Designing an antibody Fv against a YwqH-like protein

The target is a YwqH-like family protein from Bacillota, and the sequence used here may be just one domain of it.

Target sequence: MSSAELYRLRRQRATVVQGISNSREQISILADKITRLRSASSNLQGSISSLETSKQQINSLSIDKNSWKGKNQTKFESRYDAYKDSVKDYVDKTIDAREGIEDEIRRLENTRMAYTNGLSNLQSTLNSLDYQISRAKED

The site is mostly helical and draws on stretches near both ends of the target sequence, mixing arginines with small polar and hydrophobic side chains. The binder is an antibody Fv, with heavy chain (HC) and light chain (LC) variable domains.

Starting design: VH: EVQLVQSGAEVKKPGESLKISCKASGYTFTNYYIGWVRQMPGKGLEWMGIIDPYNSDTRYSPSFQGQVTISADKSISTAYLQWSSLKASDTAMYYCARTSDSISDLAYWGQGTLVTVSS VL: DIQMTQSPSSLSASVGDRVTITCQASQDILLFLNWYQQKPGKAPKLLIYDADSLQTGVPSRFSGSGSGTDFTLTISSLQPEDIATYYCQQSFLIFSSTFGQGTKVEIK

Predicted starting complex, target first:
């Protein structure tokens, strides 16, 4: 055992502890982001469900063509068809937005997993350094 | 045996400076972290910050960043907590504590230092 | 920032009762949860570290369990000397740790 060896081991230990601390802080930041994005996705799913119901009601609406004859009936049917298309487009865009959020959640989860795996390796290294420091003190 | 002995109770006025101490014995001072914990009268425990006495690396809770200074003098195995200008709201019990071989628990505690700041 | 919420804030129980105190973290802290006991006028004392590991010298009636966000301290048979306030602490963020608000335990 030497003072230089113990100094080197303690310096390495300090670096590993800093790595553990940084990794845990990044995991915490990612957990918070994922929670917020999951909440946003859940809210969009609720909106999508409401919009799908409204779309079905709109698509099932029946107008008595015998009560509405001539130019006014044709104009209404054209505007109503345009409205139905706008509702469909809005629903499709809302679904696309939610899918984008889900893609980002998956990306962040993969990053969190990478930090978690690295953290496991750092913990094993810390345990090894603590063992080596214990042996160095005994000399 | 591991011991943390804190300096005695303090009675101060607002605006005064103060430095309280935590003297460690029974172990190699630079091998373990020292944390500081505040407990206001009738309230719970508040984590203030931590120091590595080996290299003086010091970290603070956001609530205490810029409000106090944590330091250590490894030549006399002593950690410090200090204020440049005390406020009445600084009236509290202050504990120092040492980590175990785990870096995440506070296994050994000082007896506490009561700081009273009269308004 | 990780917030720790204890339940209940206080309780009264009889000697011999099983007492359960819970602690909830605002995010996943794995197993990095410690429990402390503080008797009136005394410094805190570490009871449980890493969620379920009993500190040396702590009576076996104390136990800890849980992981992730939900943790429990159990006193299997409450004794008169267990009158204290109990605190949980997350140490997942080594340099930004936090305590729960405390649970006061009294004897009826």

Numbering runs sequentially along each chain rather than by an antibody scheme. Binder residues carry HC or LC, and all others belong to the target. The structures and binding effects are computed, not measured, and may be mistaken.

1. What happens when the starting design takes HC I103P in CDR-H3 and LC F92L in CDR-L3? Prediction: The pair is expected to hurt binding. HC I103 rests against target V17, while LC F92 lies against target R24 and I27 and forms a backbone hydrogen bond with R24. Both replacements offer less hydrophobic surface, and proline also restricts the backbone. The variant cannot be placed reliably on the target, so the cause is uncertain. The starting design is kept.

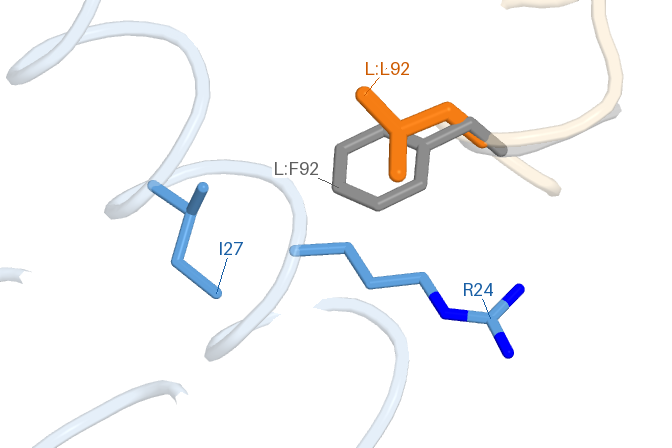
LC F92L is overlaid on the earlier pose near target R24 and I27, with the old side chain gray, the new one orange and target residues blue. In every panel, a dashed line is a polar contact in that particular model; some don't hold up in repeat predictions, and the text doesn't count them.

2. How does the starting design respond to HC Y54W in CDR-H2, HC D101W in CDR-H3 and LC F92E? Prediction: Predicted affinity is much lower. HC Y54 sits against target Y7, and HC D101 only grazes R13 and D130. With no dependable model of the new complex, the explanations are tentative: the tryptophans may be too bulky, and glutamate at LC 92, though opposite in charge to R24, is a poor partner for hydrophobic I27. None of the mutations is retained.

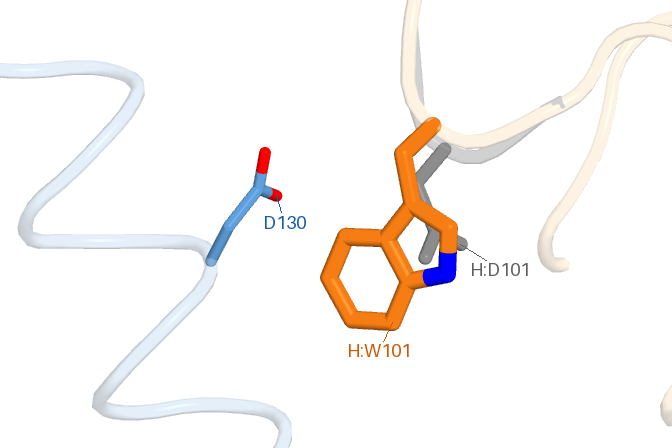
HC D101W is shown beside target D130, superimposed on the earlier pose.

3. What is the effect of adding charges through HC N31E in CDR-H1 and LC Q27R in CDR-L1? Prediction: The combination is predicted to diminish binding. HC N31 hydrogen-bonds to target R10 and LC Q27 to target S28, each nestling against its partner. Glutamate near arginine looks attractive, but hydrogen bonds depend on reach and direction, which longer side chains may upset. The new contacts are too uncertain to confirm this, and the starting design stands.

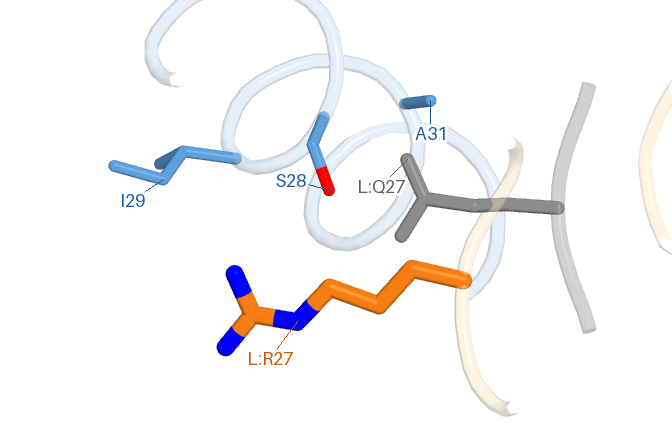
LC Q27R appears with target S28, I29 and A31.

4. Do HC D52A in CDR-H2, LC Q27F and LC F92Y help or hurt? Prediction: Together they are expected to hurt. HC D52 has no consistent contact with the target, though it could support its own loop. Phenylalanine at LC 27 cannot supply a side-chain hydrogen bond to target S28, and tyrosine at LC 92 may bring a hydroxyl near nonpolar I27. No trustworthy bound arrangement emerges to separate these possibilities, and all three are dropped.

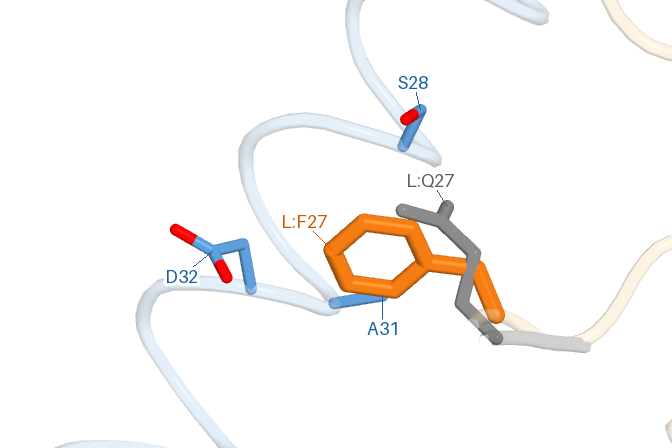
LC Q27F is laid over the earlier pose near target S28, A31 and D32.

5. What follows from pairing HC Y33Q in CDR-H1 with LC F92V? Prediction: Predicted affinity falls sharply. HC Y33 makes only glancing contact with target V17, whereas LC F92 covers parts of R24 and I27. Short, branched valine may not reach as far, and losing the HC ring could loosen the neighboring loops. Both ideas are inferences, since the variant's placement is unresolved. The starting design remains the best design so far.

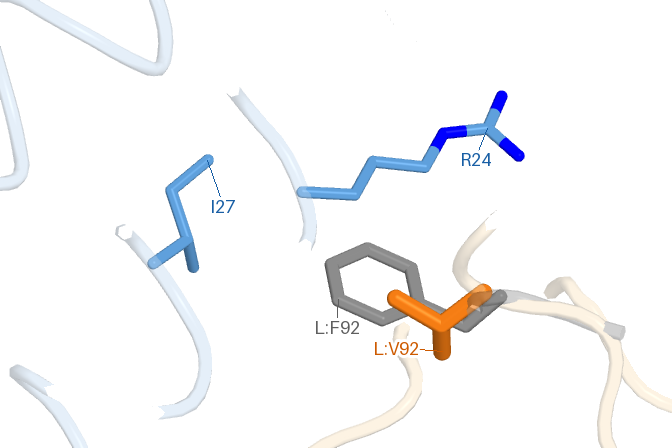
LC F92V is superimposed on the earlier pose beside target R24 and I27.

6. What if HC Y54F removes a hydroxyl while LC F32Y, in CDR-L1, adds one? Prediction: This exchange is predicted to diminish binding. The original rings lie against target Y7 and R24, respectively. A hydroxyl at LC 32 could be costly if buried without a partner, but the variant yields no reliable geometry, and neither mutation can be blamed alone. The pair is set aside.

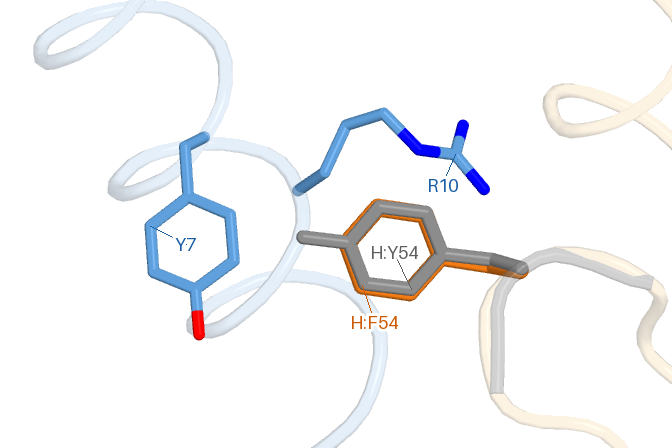
HC Y54F is shown on the earlier pose with target Y7 and R10.

7. How does the design fare with HC T28R and HC T30L in CDR-H1, plus HC I103P? Prediction: The trio is predicted to boost binding. Neither threonine touches the target consistently. Afterward, HC R28 just brushes target L6, HC L30 still has no regular partner, and HC P103 meets V17 more lightly than isoleucine does. These contacts do not explain the gain. Proline might steady CDR-H3, although it also appears in the unfavorable pair of round 1. All three mutations are carried forward.

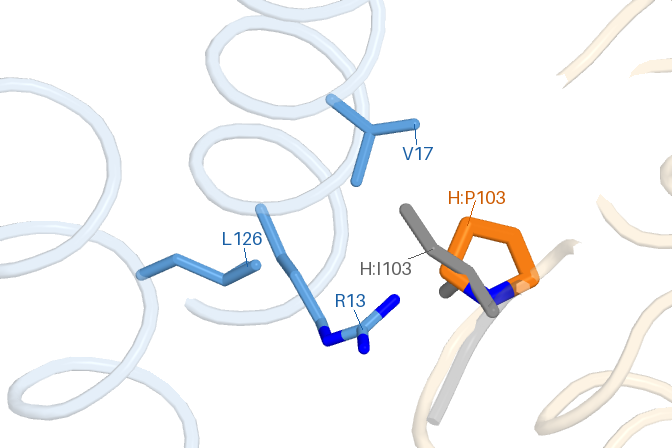
HC I103P is drawn with target R13, V17 and L126.

8. On this new background, what do HC Y32V in CDR-H1, HC R59Q in CDR-H2 and LC I94V in CDR-L3 do? Prediction: They are expected to hurt binding badly. HC R59 hydrogen-bonds to target Q18, HC Y32 grazes K137, and LC I94 skims V17, I20, S21 and R24. Every replacement is smaller, so the hydrogen bond and the marginal contacts may slip out of reach, though the new complex is too uncertain to tell. The round 7 design is kept.

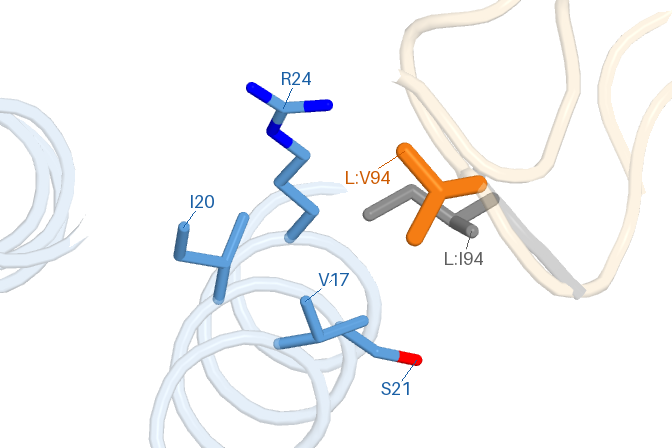
LC I94V is overlaid on the earlier pose among target V17, I20, S21 and R24.

9. Where does the combination of HC N31Y and LC F92S lead? Prediction: Predicted affinity is far lower. Tyrosine replaces the compact amide that hydrogen-bonds to target R10. Serine could in principle keep the backbone hydrogen bond between LC 92 and target R24, but it offers little surface to lay against that arginine. The variant has no dependable placement to show which change matters more, and both are discarded.

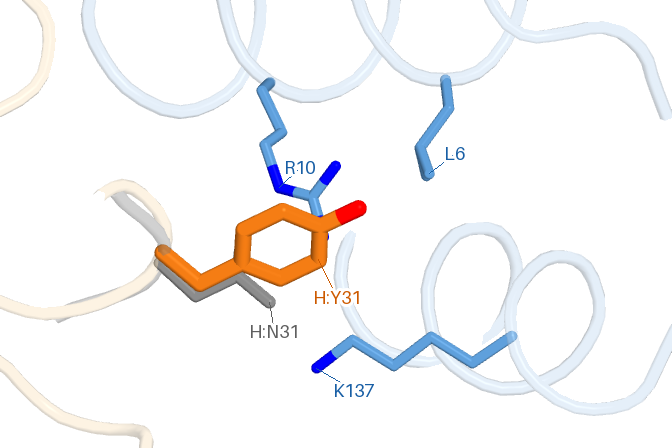
HC N31Y is placed on the earlier pose near target L6, R10 and K137.

10. What happens when HC Y54F is paired with LC I94L? Prediction: The pair is expected to help. In the best design so far, HC Y54 touches and hydrogen-bonds to target Y7. HC F54 gives up that bond but lies against Y7, R10 and R11, and the flat ends and nonpolar stems of arginines suit an aromatic ring. LC L94 settles against S21, where isoleucine makes only light contact, perhaps because leucine branches farther from the backbone. Closer packing plausibly explains the gain, though the credit cannot be divided. Both mutations are adopted.

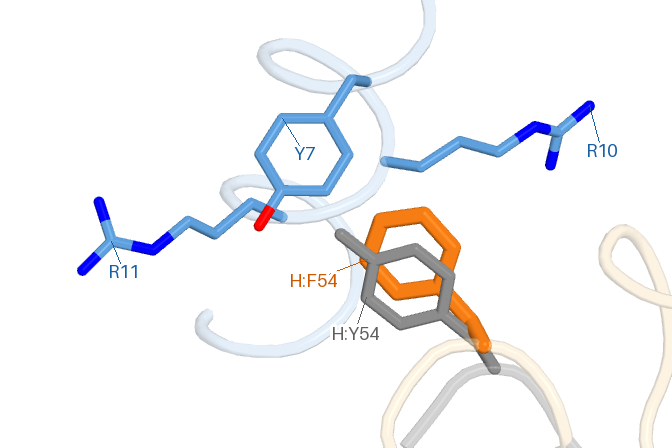
HC Y54F appears beside target Y7, R10 and R11.

11. How do HC N31G and HC F54P affect this design? Prediction: They are predicted to diminish binding greatly. Both original residues engage target R10, with HC N31 supplying a hydrogen bond and HC F54 also reaching Y7 and R11. Glycine removes the amide, proline removes the aromatic ring, and either could reshape its loop. The hold on this patch is probably lost, although no reliable structure shows it. The round 10 design stays.

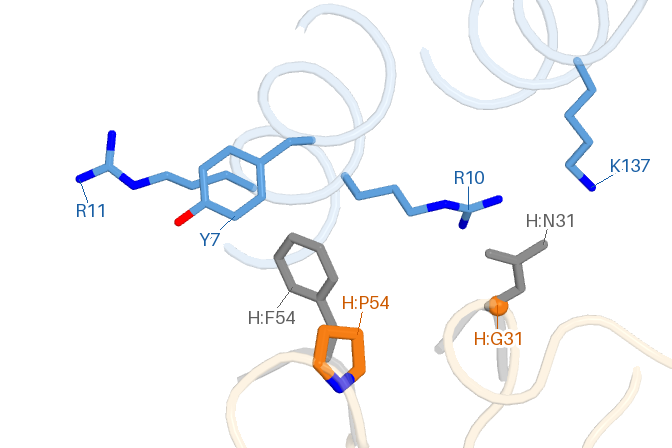
HC N31G and HC F54P are superimposed on the earlier pose with target Y7, R10, R11 and K137.

12. What comes of restoring a hydroxyl with HC F54Y and reversing a charge with HC D101R? Prediction: Predicted affinity is about the same. HC Y54 keeps the contacts with target Y7, R10 and R11, so this packing does not require phenylalanine. HC R101 retains a backbone hydrogen bond with R13, suggesting that the aspartate's charge is dispensable. Elsewhere, HC R28 gains hydrogen bonds to the backbone of I133 and A136, and HC L30 meets R10. Packing is lost between HC N31 and R10 and between LC L93 and S28, which may offset those gains. Neither mutation is carried forward.

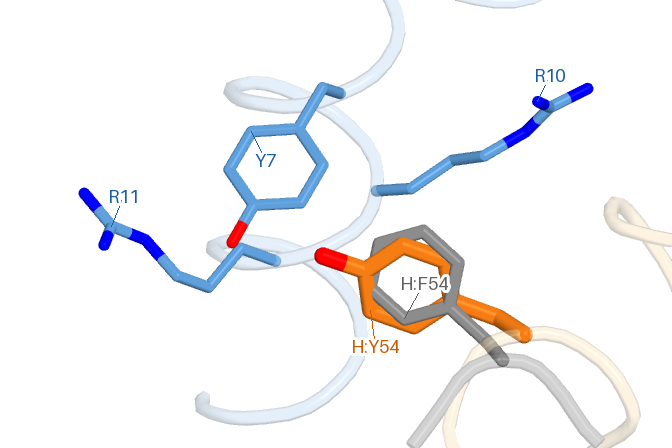
HC F54Y is shown with target Y7, R10 and R11.

13. What is the result of combining HC D101G with LC F92L? Prediction: Predicted affinity is higher. HC G101 loses the backbone hydrogen bond with target R13 and only brushes L126 and D130. LC L92 loses the one with R24 but still lies against that arginine and now meets S28. Meanwhile, HC R28 hydrogen-bonds to the backbone of A136, HC L30 meets R10, and LC D28 regains the salt bridge with R112 seen in the starting design. HC N31 loses its packing against R10, as does LC L93 against R24 and S28. Glycine may let the interface resettle, or relieve repulsion from acidic D130. Because LC F92L also appears in round 1, its value may depend on its surroundings. Both mutations are kept.

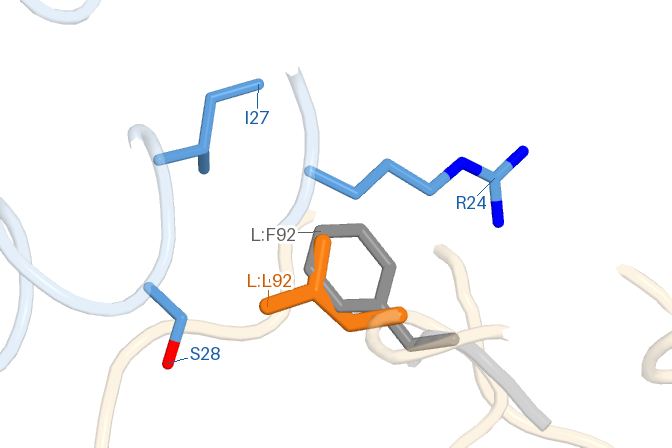
LC F92L is drawn beside target R24, I27 and S28.

14. How does the updated design respond to HC R28N and, in CDR-L1, LC L30Q? Prediction: The pair is expected to hurt severely. HC R28 reaches the backbone of target A136, and LC L30 makes hydrophobic contact with I27. Asparagine may be too short for the first role and glutamine too polar for the second, but the variant's contacts cannot be established. The round 13 design is retained.

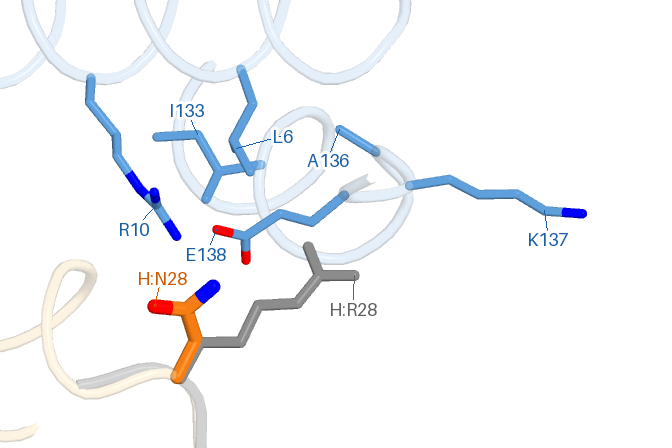
HC R28N is overlaid on the earlier pose near target residues including I133, A136 and K137.

15. What do HC N55Y in CDR-H2 and LC F32H do together? Prediction: They are predicted to diminish binding by a wide margin. HC N55 lightly touches target A14, where tyrosine might crowd the helix. LC F32 lies against R24 and L119, and the smaller, more polar histidine may cover them poorly. Without a credible bound model, both explanations remain tentative, and neither mutation is adopted.

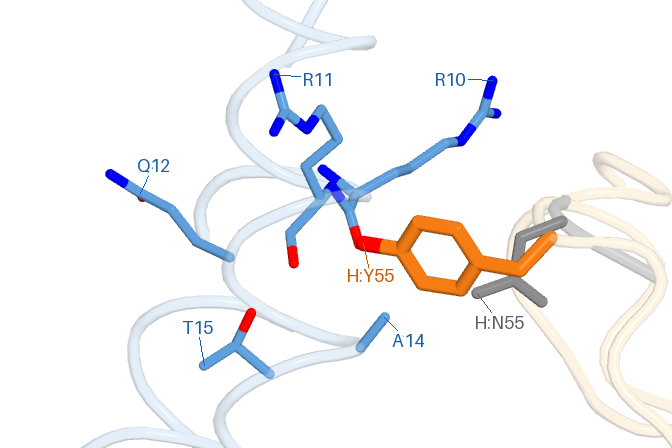
HC N55Y is laid over the earlier pose near target R10, R11, Q12, A14 and T15.

The best design overall comes from round 13. It carries HC T28R, HC T30L, HC Y54F, HC D101G, HC I103P, LC F92L and LC I94L. Its predicted binding is far better than that of the starting design, and its interface is modelled with moderate confidence.

Final design: VH: EVQLVQSGAEVKKPGESLKISCKASGYRFLNYYIGWVRQMPGKGLEWMGIIDPFNSDTRYSPSFQGQVTISADKSISTAYLQWSSLKASDTAMYYCARTSGSPSDLAYWGQGTLVTVSS VL: DIQMTQSPSSLSASVGDRVTITCQASQDILLFLNWYQQKPGKAPKLLIYDADSLQTGVPSRFSGSGSGTDFTLTISSLQPEDIATYYCQQSLLLFSSTFGQGTKVEIK

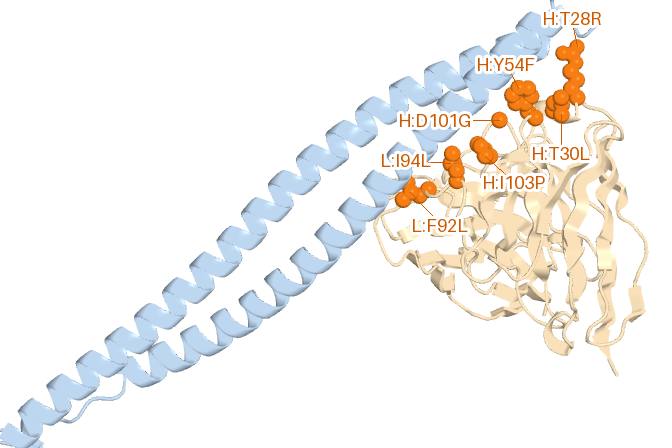
The whole final complex shows the target in pale blue and the binder in pale orange, with side chains that differ from the start as orange spheres.

What does this target want from a binder? Every round changes several residues, so preferences at single positions are inferred. From target V17 to S28, the predictions favor nonpolar cover. HC P103 meets V17, LC L94 lies against I20, S21 and R24, and LC F95 joins it at S21. LC F32 covers R24 and L119, LC L92 covers R24 and S28, LC L93 meets E25, and LC L30 meets I27. Around target Y7, R10 and R11, they favor phenylalanine or tyrosine at HC 54, with HC L30 alongside R10.

The predictions also favor polar groups of suitable reach: HC N31 for R10, HC R59 for Q18, HC R28 for the A136 backbone, LC Q27 for S28 and acidic LC D28 for R112. LC S91 adds a backbone hydrogen bond with R24, while HC 101 appears to need no side chain.

The combinations they disfavor replace the hydrogen-bonding side chains, put more polar residues at LC 30, LC 32 or LC 92, or shorten LC 92 or LC 94 to valine. Tryptophan or proline at HC 54, tryptophan at HC 101 and tyrosine at HC 55 also deserve caution, since each appears only in a variant with much lower predicted affinity.